The starting design is a nanobody modelled against a carrier domain-containing protein from Verrucomicrobiaceae.

Target sequence: MSSNPNRDPETLRRTLLTLVNEELPRLHGRTPQDWPPVSSDTQLFETGRLDSLSILHLIGAIEDHTGQPVPDWLVSMKYFQSIETITQTFGHEPTHSNA

Starting nanobody: QVQLVESGGGLVQAGGSLRLSCAASGNLFDVYSIGWYRQTPGSQRELVATILGYKDTYAGNTNYVDSVKGRFTISGDNAKNTVYLQMSSLKPEDTAVYYCNLREINIDEFASYKYWGQGTQVTVSS

In silico complex, binder last:
Amino acid sequence: MSSNPNRDPETLRRTLLTLVNEELPRLHGRTPQDWPPVSSDTQLFETGRLDSLSILHLIGAIEDHTGQPVPDWLVSMKYFQSIETITQTFGHEPTHSNA
Amino acid sequence: QVQLVESGGGLVQAGGSLRLSCAASGNLFDVYSIGWYRQTPGSQRELVATILGYKDTYAGNTNYVDSVKGRFTISGDNAKNTVYLQMSSLKPEDTAVYYCNLREINIDEFASYKYWGQGTQVTVSS
Repeated sequence: MSSNPNRDPETLRRTLLTLVNEELPRLHGRTPQDWPPVSSDTQLFETGRLDSLSILHLIGAIEDHTGQPVPDWLVSMKYFQSIETITQTFGHEPTHSNA
Repeated sequence: QVQLVESGGGLVQAGGSLRLSCAASGNLFDVYSIGWYRQTPGSQRELVATILGYKDTYAGNTNYVDSVKGRFTISGDNAKNTVYLQMSSLKPEDTAVYYCNLREINIDEFASYKYWGQGTQVTVSS
């Protein structure tokens, strides 16, 4: 019985770093001079880069990782402060997420 | 408020095809995510496929769970405010209630609003 490596926090962290540093700048027509790469600790709201589209992309990546819908109450500044915060909140397999 | 109505479910033999529809109505924001989740008894709802929508078009940014890639296609018809899930090469493990879901973000409040349809049953016989 093999493990499920797609459900570990490091996989989510790498996915989110790629999304924020490569995919979102492309979608917004930005260069690395405009949008320098962030680290996992960067406070995402202070970058000035988040909009409704970017947040929906982040949620999509989280849901692809977990396989389950993200509850509305977890979509907040508290839980979306940084890639690290998102990873700690969503990177582990949830035990009970039925609503 | 947003309302979602699913249709197109039913009974189909393994290897067959179905097309699910989800019609959205009400006051939609300019940007939203819409798509499909599925659930079997005793399990959590799982992602199937989503697509990003704009007020006048669908962006084509799609997301699929690995188990359906190559078999299912999500698409939209903006004139009808409707998204479709074309399901091909169906397997018994695809048997589930399929729920349409739409998500909007109010960026000024940093708040998420999700809306669920009532679900449509898909049953794939072996």

Residues are numbered sequentially along each chain, without an antibody numbering scheme. All structures and binding changes here are computed predictions, not measurements.

The nanobody lays CDR3 across a largely helical surface. Its I105 and F110 cover a hydrophobic patch that includes target F45, I55, L56, V75 and M77. Binder R103 forms salt bridges with target E63 and D72, while binder S112 and K114 also hydrogen-bond to D72. CDR1 and CDR2 lie by target L53, L56 and H57, and the framework meets the target loop at G67 to P69. Each variant is built from and compared with the incumbent, the best design so far.

## Positions 31, 112 and 113

What do V31A, S112R and Y113E do together? Predicted binding is sharply reduced, and the starting design stays. Binder V31 had touched target L53, S112 had hydrogen-bonded to D72, and Y113 had grazed D72. The variant cannot be placed reliably on the target, so its contacts are unknown and no single mutation can be blamed.

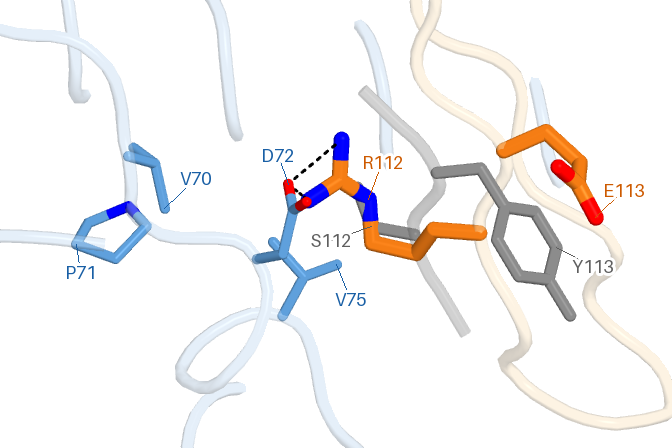
S112R and Y113E beside target V70, P71, D72 and V75, with old side chains gray, new ones orange and target residues blue. Dashes in these pictures mark polar contacts in a single prediction; only those that persist from model to model count as bonds in the text.

## Position 110

How does F110L fare in CDR3? It leaves predicted binding unchanged and is not kept. Leucine reaches the same target residues as phenylalanine: F45, I55, V75, S76, M77 and F80. This patch apparently needs no aromatic ring.

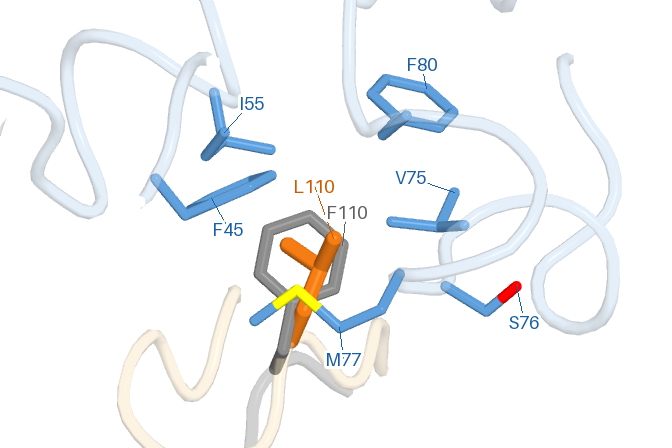
F110L among target F45, I55, V75 and M77.

## Positions 52, 105 and 110

What if L52I and I105V accompany F110L? Predicted binding is improved, and this variant becomes the incumbent. In CDR2, I52 adds target L53 to its contacts with L56 and H57. V105 rests less on target S52 but keeps its backbone hydrogen bond there, along with its contacts to I55 and L56. L110 loses touch with F80.

All three swaps preserve hydrophobic character, so a better fit of shapes is a plausible cause. F110L alone was neutral, but the individual contributions here remain unresolved.

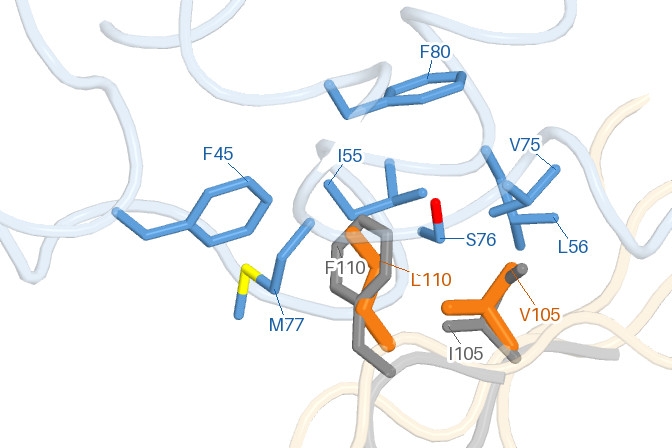
F110L and I105V against target F45, I55, L56 and M77.

## Position 104

What follows from E104Q in CDR3? The result is improved predicted binding, and the mutation is carried forward. The glutamate had no lasting target contact, and glutamine only brushes L56, while framework L47 gains contact with target D64. These small changes explain little, though shedding a negative charge may help near a surface bearing E63 and D72.

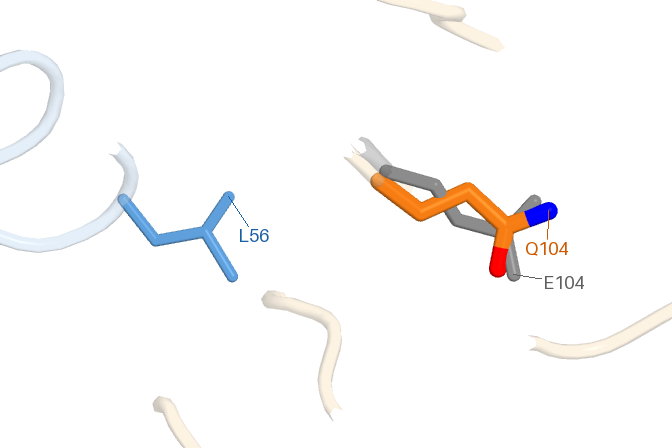
E104Q near target L56.

## Position 108

What about D108Q, also in CDR3? Predicted binding is unchanged, so the incumbent stands. Neither side chain makes steady contact with the target. Removing a negative charge is evidently not helpful everywhere in this loop.

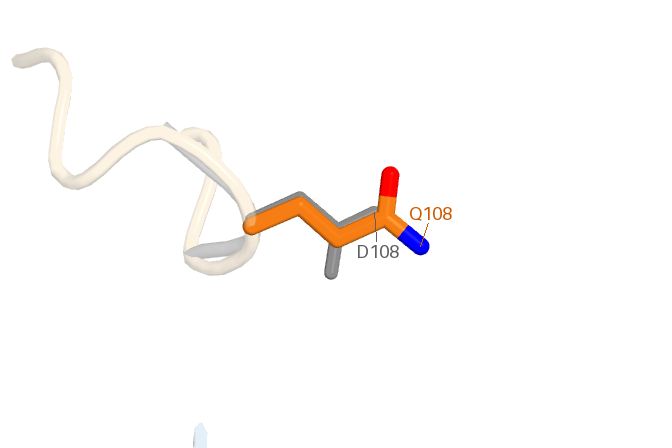
D108Q, with no target residue close enough to be drawn.

## Positions 31, 107 and 112

How do V31S, I107H and S112Q fare as a set? They greatly reduce predicted binding and are discarded. Binder V31 had touched target S52, L53 and L56, but serine retains only L53. H107 gives up I55, while gaining L50 and a hydrogen bond to S52. Q112 still hydrogen-bonds to D72, and several framework contacts with target Q68 and D64 disappear.

Lost hydrophobic contact may outweigh the new polar interactions, although the mutations cannot be judged separately.

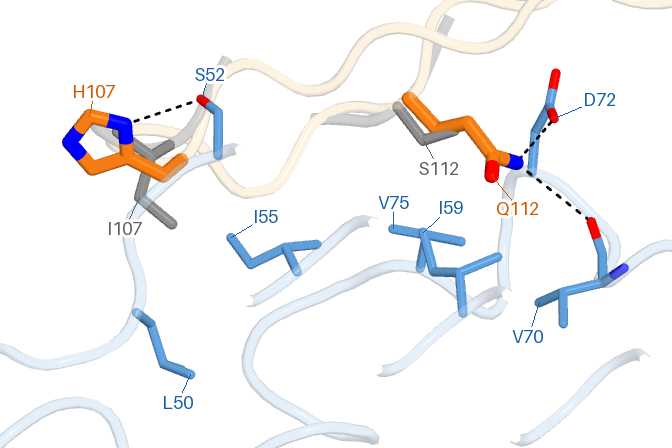
I107H and S112Q with target L50, S52, I55, D72 and V75.

## Positions 31, 105 and 112

What happens with V31I, V105P and S112Y? Predicted binding is again much reduced, and none is kept. No dependable bound structure emerges. Proline lacks a backbone NH and could disrupt the hydrogen bond between binder 105 and target S52, while tyrosine could crowd the space by D72 and V75. Both explanations are conjecture.

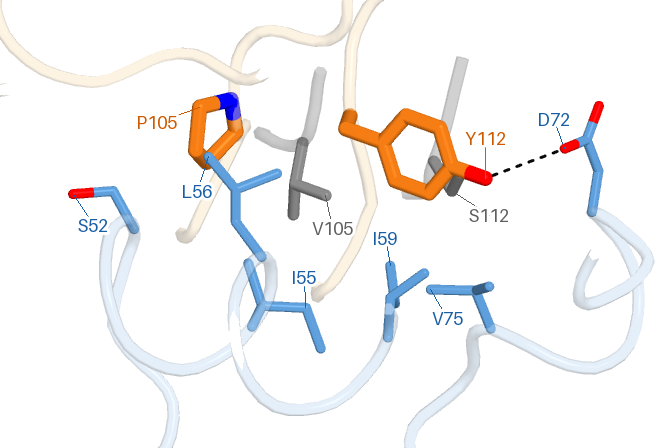
V105P and S112Y near target S52, I55, L56, D72 and V75.

## Position 114

What does K114S do at the end of CDR3? It improves predicted binding and joins the incumbent. Lysine lay against target D72 and bonded to it through the backbone, with no salt bridge. Serine keeps that bond and adds one from its hydroxyl. The framework also shifts, gaining contact with target E63 and P69 and losing it with D64. An uncharged side chain may suit this spot, despite the nearby acid.

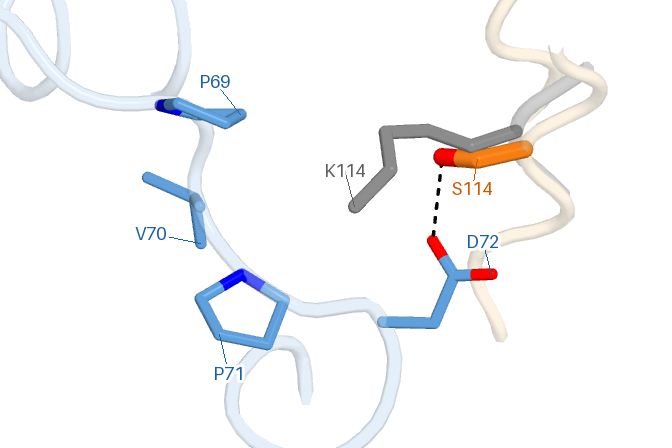
K114S beside target P69, V70, P71 and D72.

## Positions 103, 110 and 114

Where do R103G, L110F and S114N lead? To heavily reduced predicted binding, so the incumbent remains. The variant finds no trustworthy position on the target. Glycine removes the arginine side chain that bridged target E63 and D72, bonded to the V70 backbone and lay along L56 and I59. That loss is the likeliest cause, given that phenylalanine at 110 was tolerated earlier, but it is not isolated.

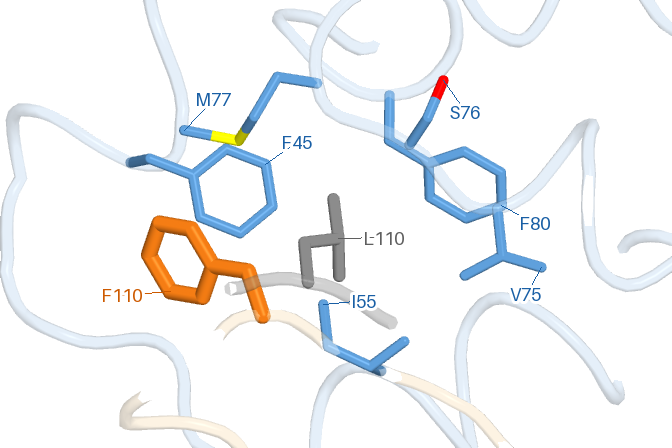
L110F, with the variant laid onto the earlier design's pose, near target F45, I55, V75 and M77.

## Position 114 again

How does S114M compare? Predicted binding holds level, and serine stays. Methionine keeps the backbone bond to target D72, loses the hydroxyl bond and gains contact with P69. The serine's extra bond therefore looks replaceable. Since a long side chain also fits, lysine's drawback may have been its charge more than its size.

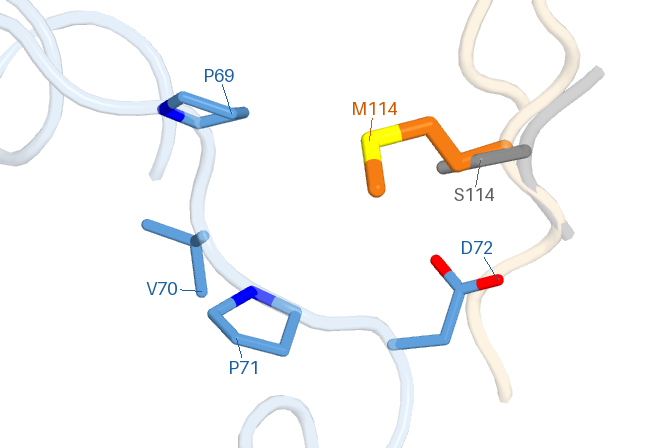
S114M beside target P69 and D72.

## Position 112

What is the effect of S112P? Predicted binding is reduced, and the mutation is dropped. Proline still touches target D72 and V75 but cannot donate serine's hydrogen bond to D72. Binder V105 also loses target L56. The missing bond probably matters, and proline may constrain the loop as well.

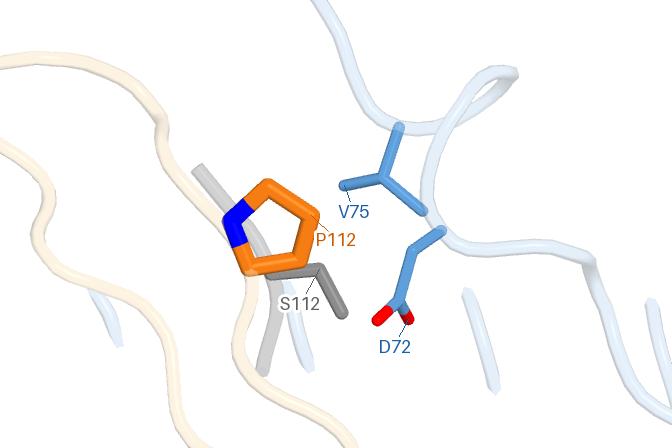
S112P against target D72 and V75.

## Position 107

What comes of I107T in CDR3? Predicted binding stays about the same, and the incumbent is retained. Threonine keeps target D51 and trades L50 and I55 for S52. This position appears to accept a smaller, more polar residue.

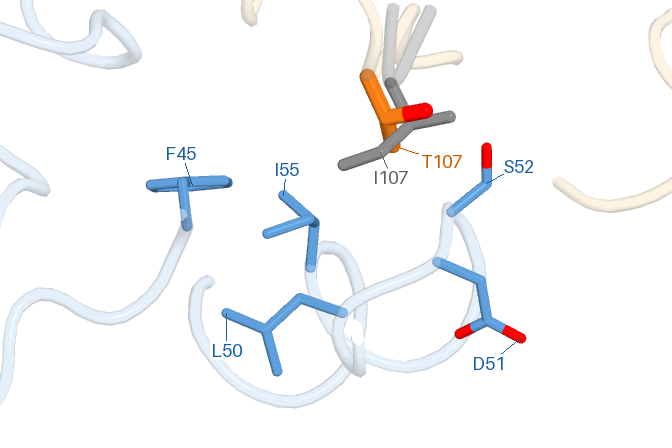
I107T near target L50, D51, S52 and I55.

## Position 53

What does G53M do in CDR2? It leaves predicted binding where it was and is not adopted. Neither glycine nor methionine steadily engages the target, so the added bulk seems to have nothing to act on.

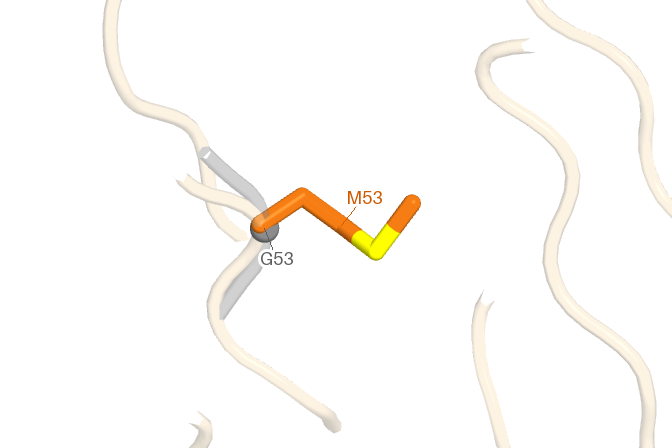
G53M, with no target residue near enough to be drawn.

## Position 107 again

And I107L? Predicted binding is unchanged, so isoleucine remains. Leucine preserves the contacts with target D51 and I55 and exchanges L50 for F45. One hydrophobic contact apparently substitutes for another.

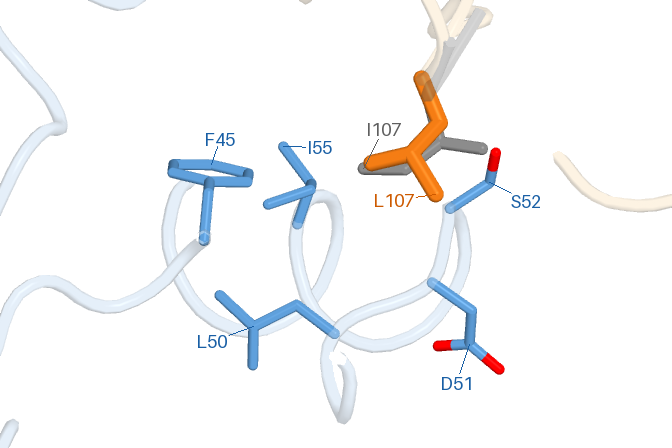
I107L beside target F45, L50, D51 and I55.

## Position 112 again

How does S112D fare? It reduces predicted binding and is set aside. Aspartate still touches target D72 and V75, but replaces a hydrogen bond with a negative charge close to D72. Binder S114 loses its side-chain bond to D72, and V105 loses L56. Repulsion probably adds to the cost of the missing donor, a loss shared with proline.

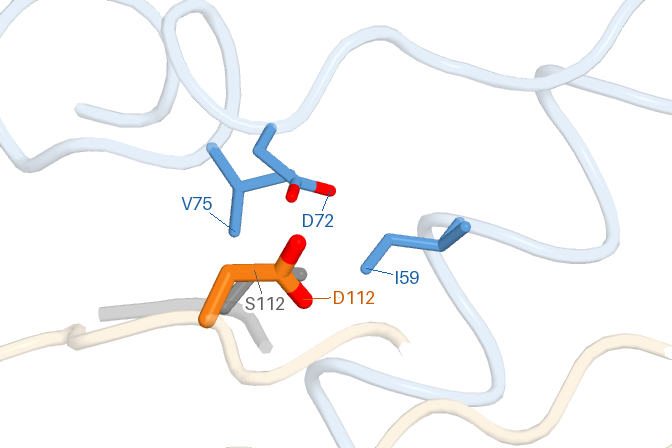
S112D near target I59, D72 and V75.

## Position 113

What changes with Y113H in CDR3? Predicted binding is essentially unaffected, and tyrosine is kept. Both rings only skim target D72, which suggests that this side chain contributes little to the interface.

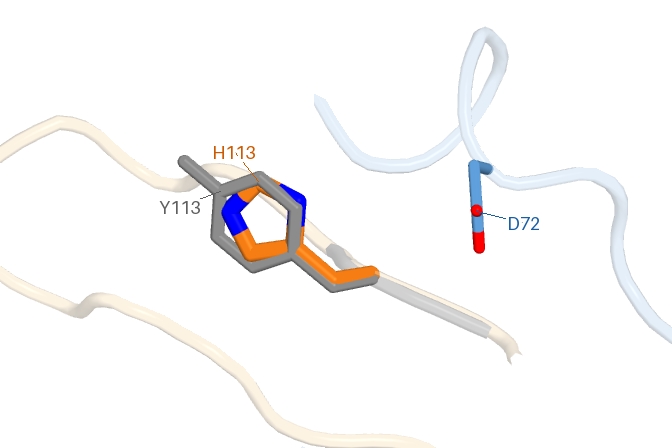
Y113H near target D72.

## Position 54

What results from Y54I in CDR2? Predicted binding is unchanged, and the incumbent stays. Isoleucine loses the tyrosine's contact with target L53, so that contact looks dispensable.

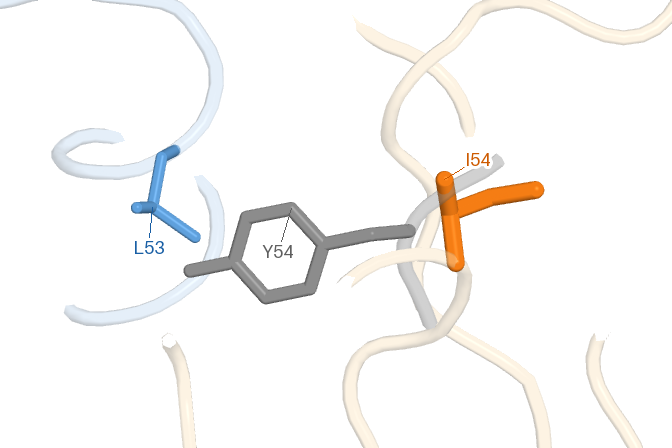
Y54I near target L53.

## The design and its target

The best design is the K114S variant, which also carries L52I, E104Q, I105V and F110L. Its modelled interface is confident, and its predicted binding is greatly improved over the start.

Final nanobody: QVQLVESGGGLVQAGGSLRLSCAASGNLFDVYSIGWYRQTPGSQRELVATIIGYKDTYAGNTNYVDSVKGRFTISGDNAKNTVYLQMSSLKPEDTAVYYCNLRQVNIDELASYSYWGQGTQVTVSS

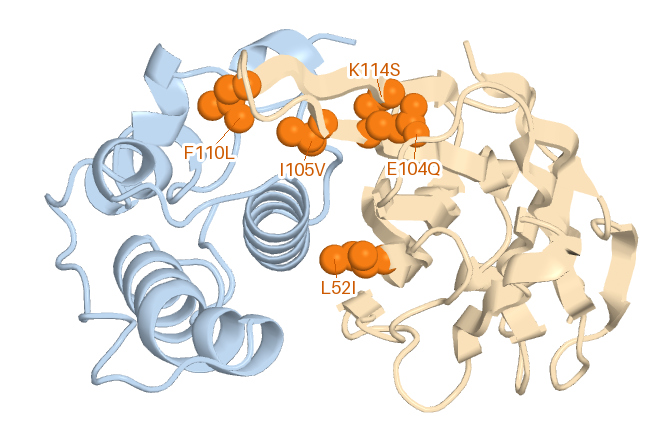
The whole final complex, with the target pale blue, the binder pale orange and side chains that differ from the start as orange spheres.

The predictions favor aliphatic side chains over the target's hydrophobic surface: binder V31 and I52 by L53 and L56, V105 on I55 and L56, and leucine or phenylalanine at 110 by F45, V75 and M77. They favor keeping R103 between target E63 and D72, although it was never changed alone. Framework Y37, Q44, L47 and W116 hold the target's G67 to P69 loop and are untested.

Around target D72, the predictions favor a small, neutral hydrogen-bond donor at binder 112 and serine or methionine over lysine at 114. Glutamine is preferred to glutamate at 104. Binder positions 53, 54, 107, 108 and 113 tolerate the single mutations tried. The clearest things to avoid are proline and aspartate at 112. Larger residues there, polar or smaller residues at 31, proline at 105 and removal of R103 also warrant caution, though each was seen only alongside other mutations.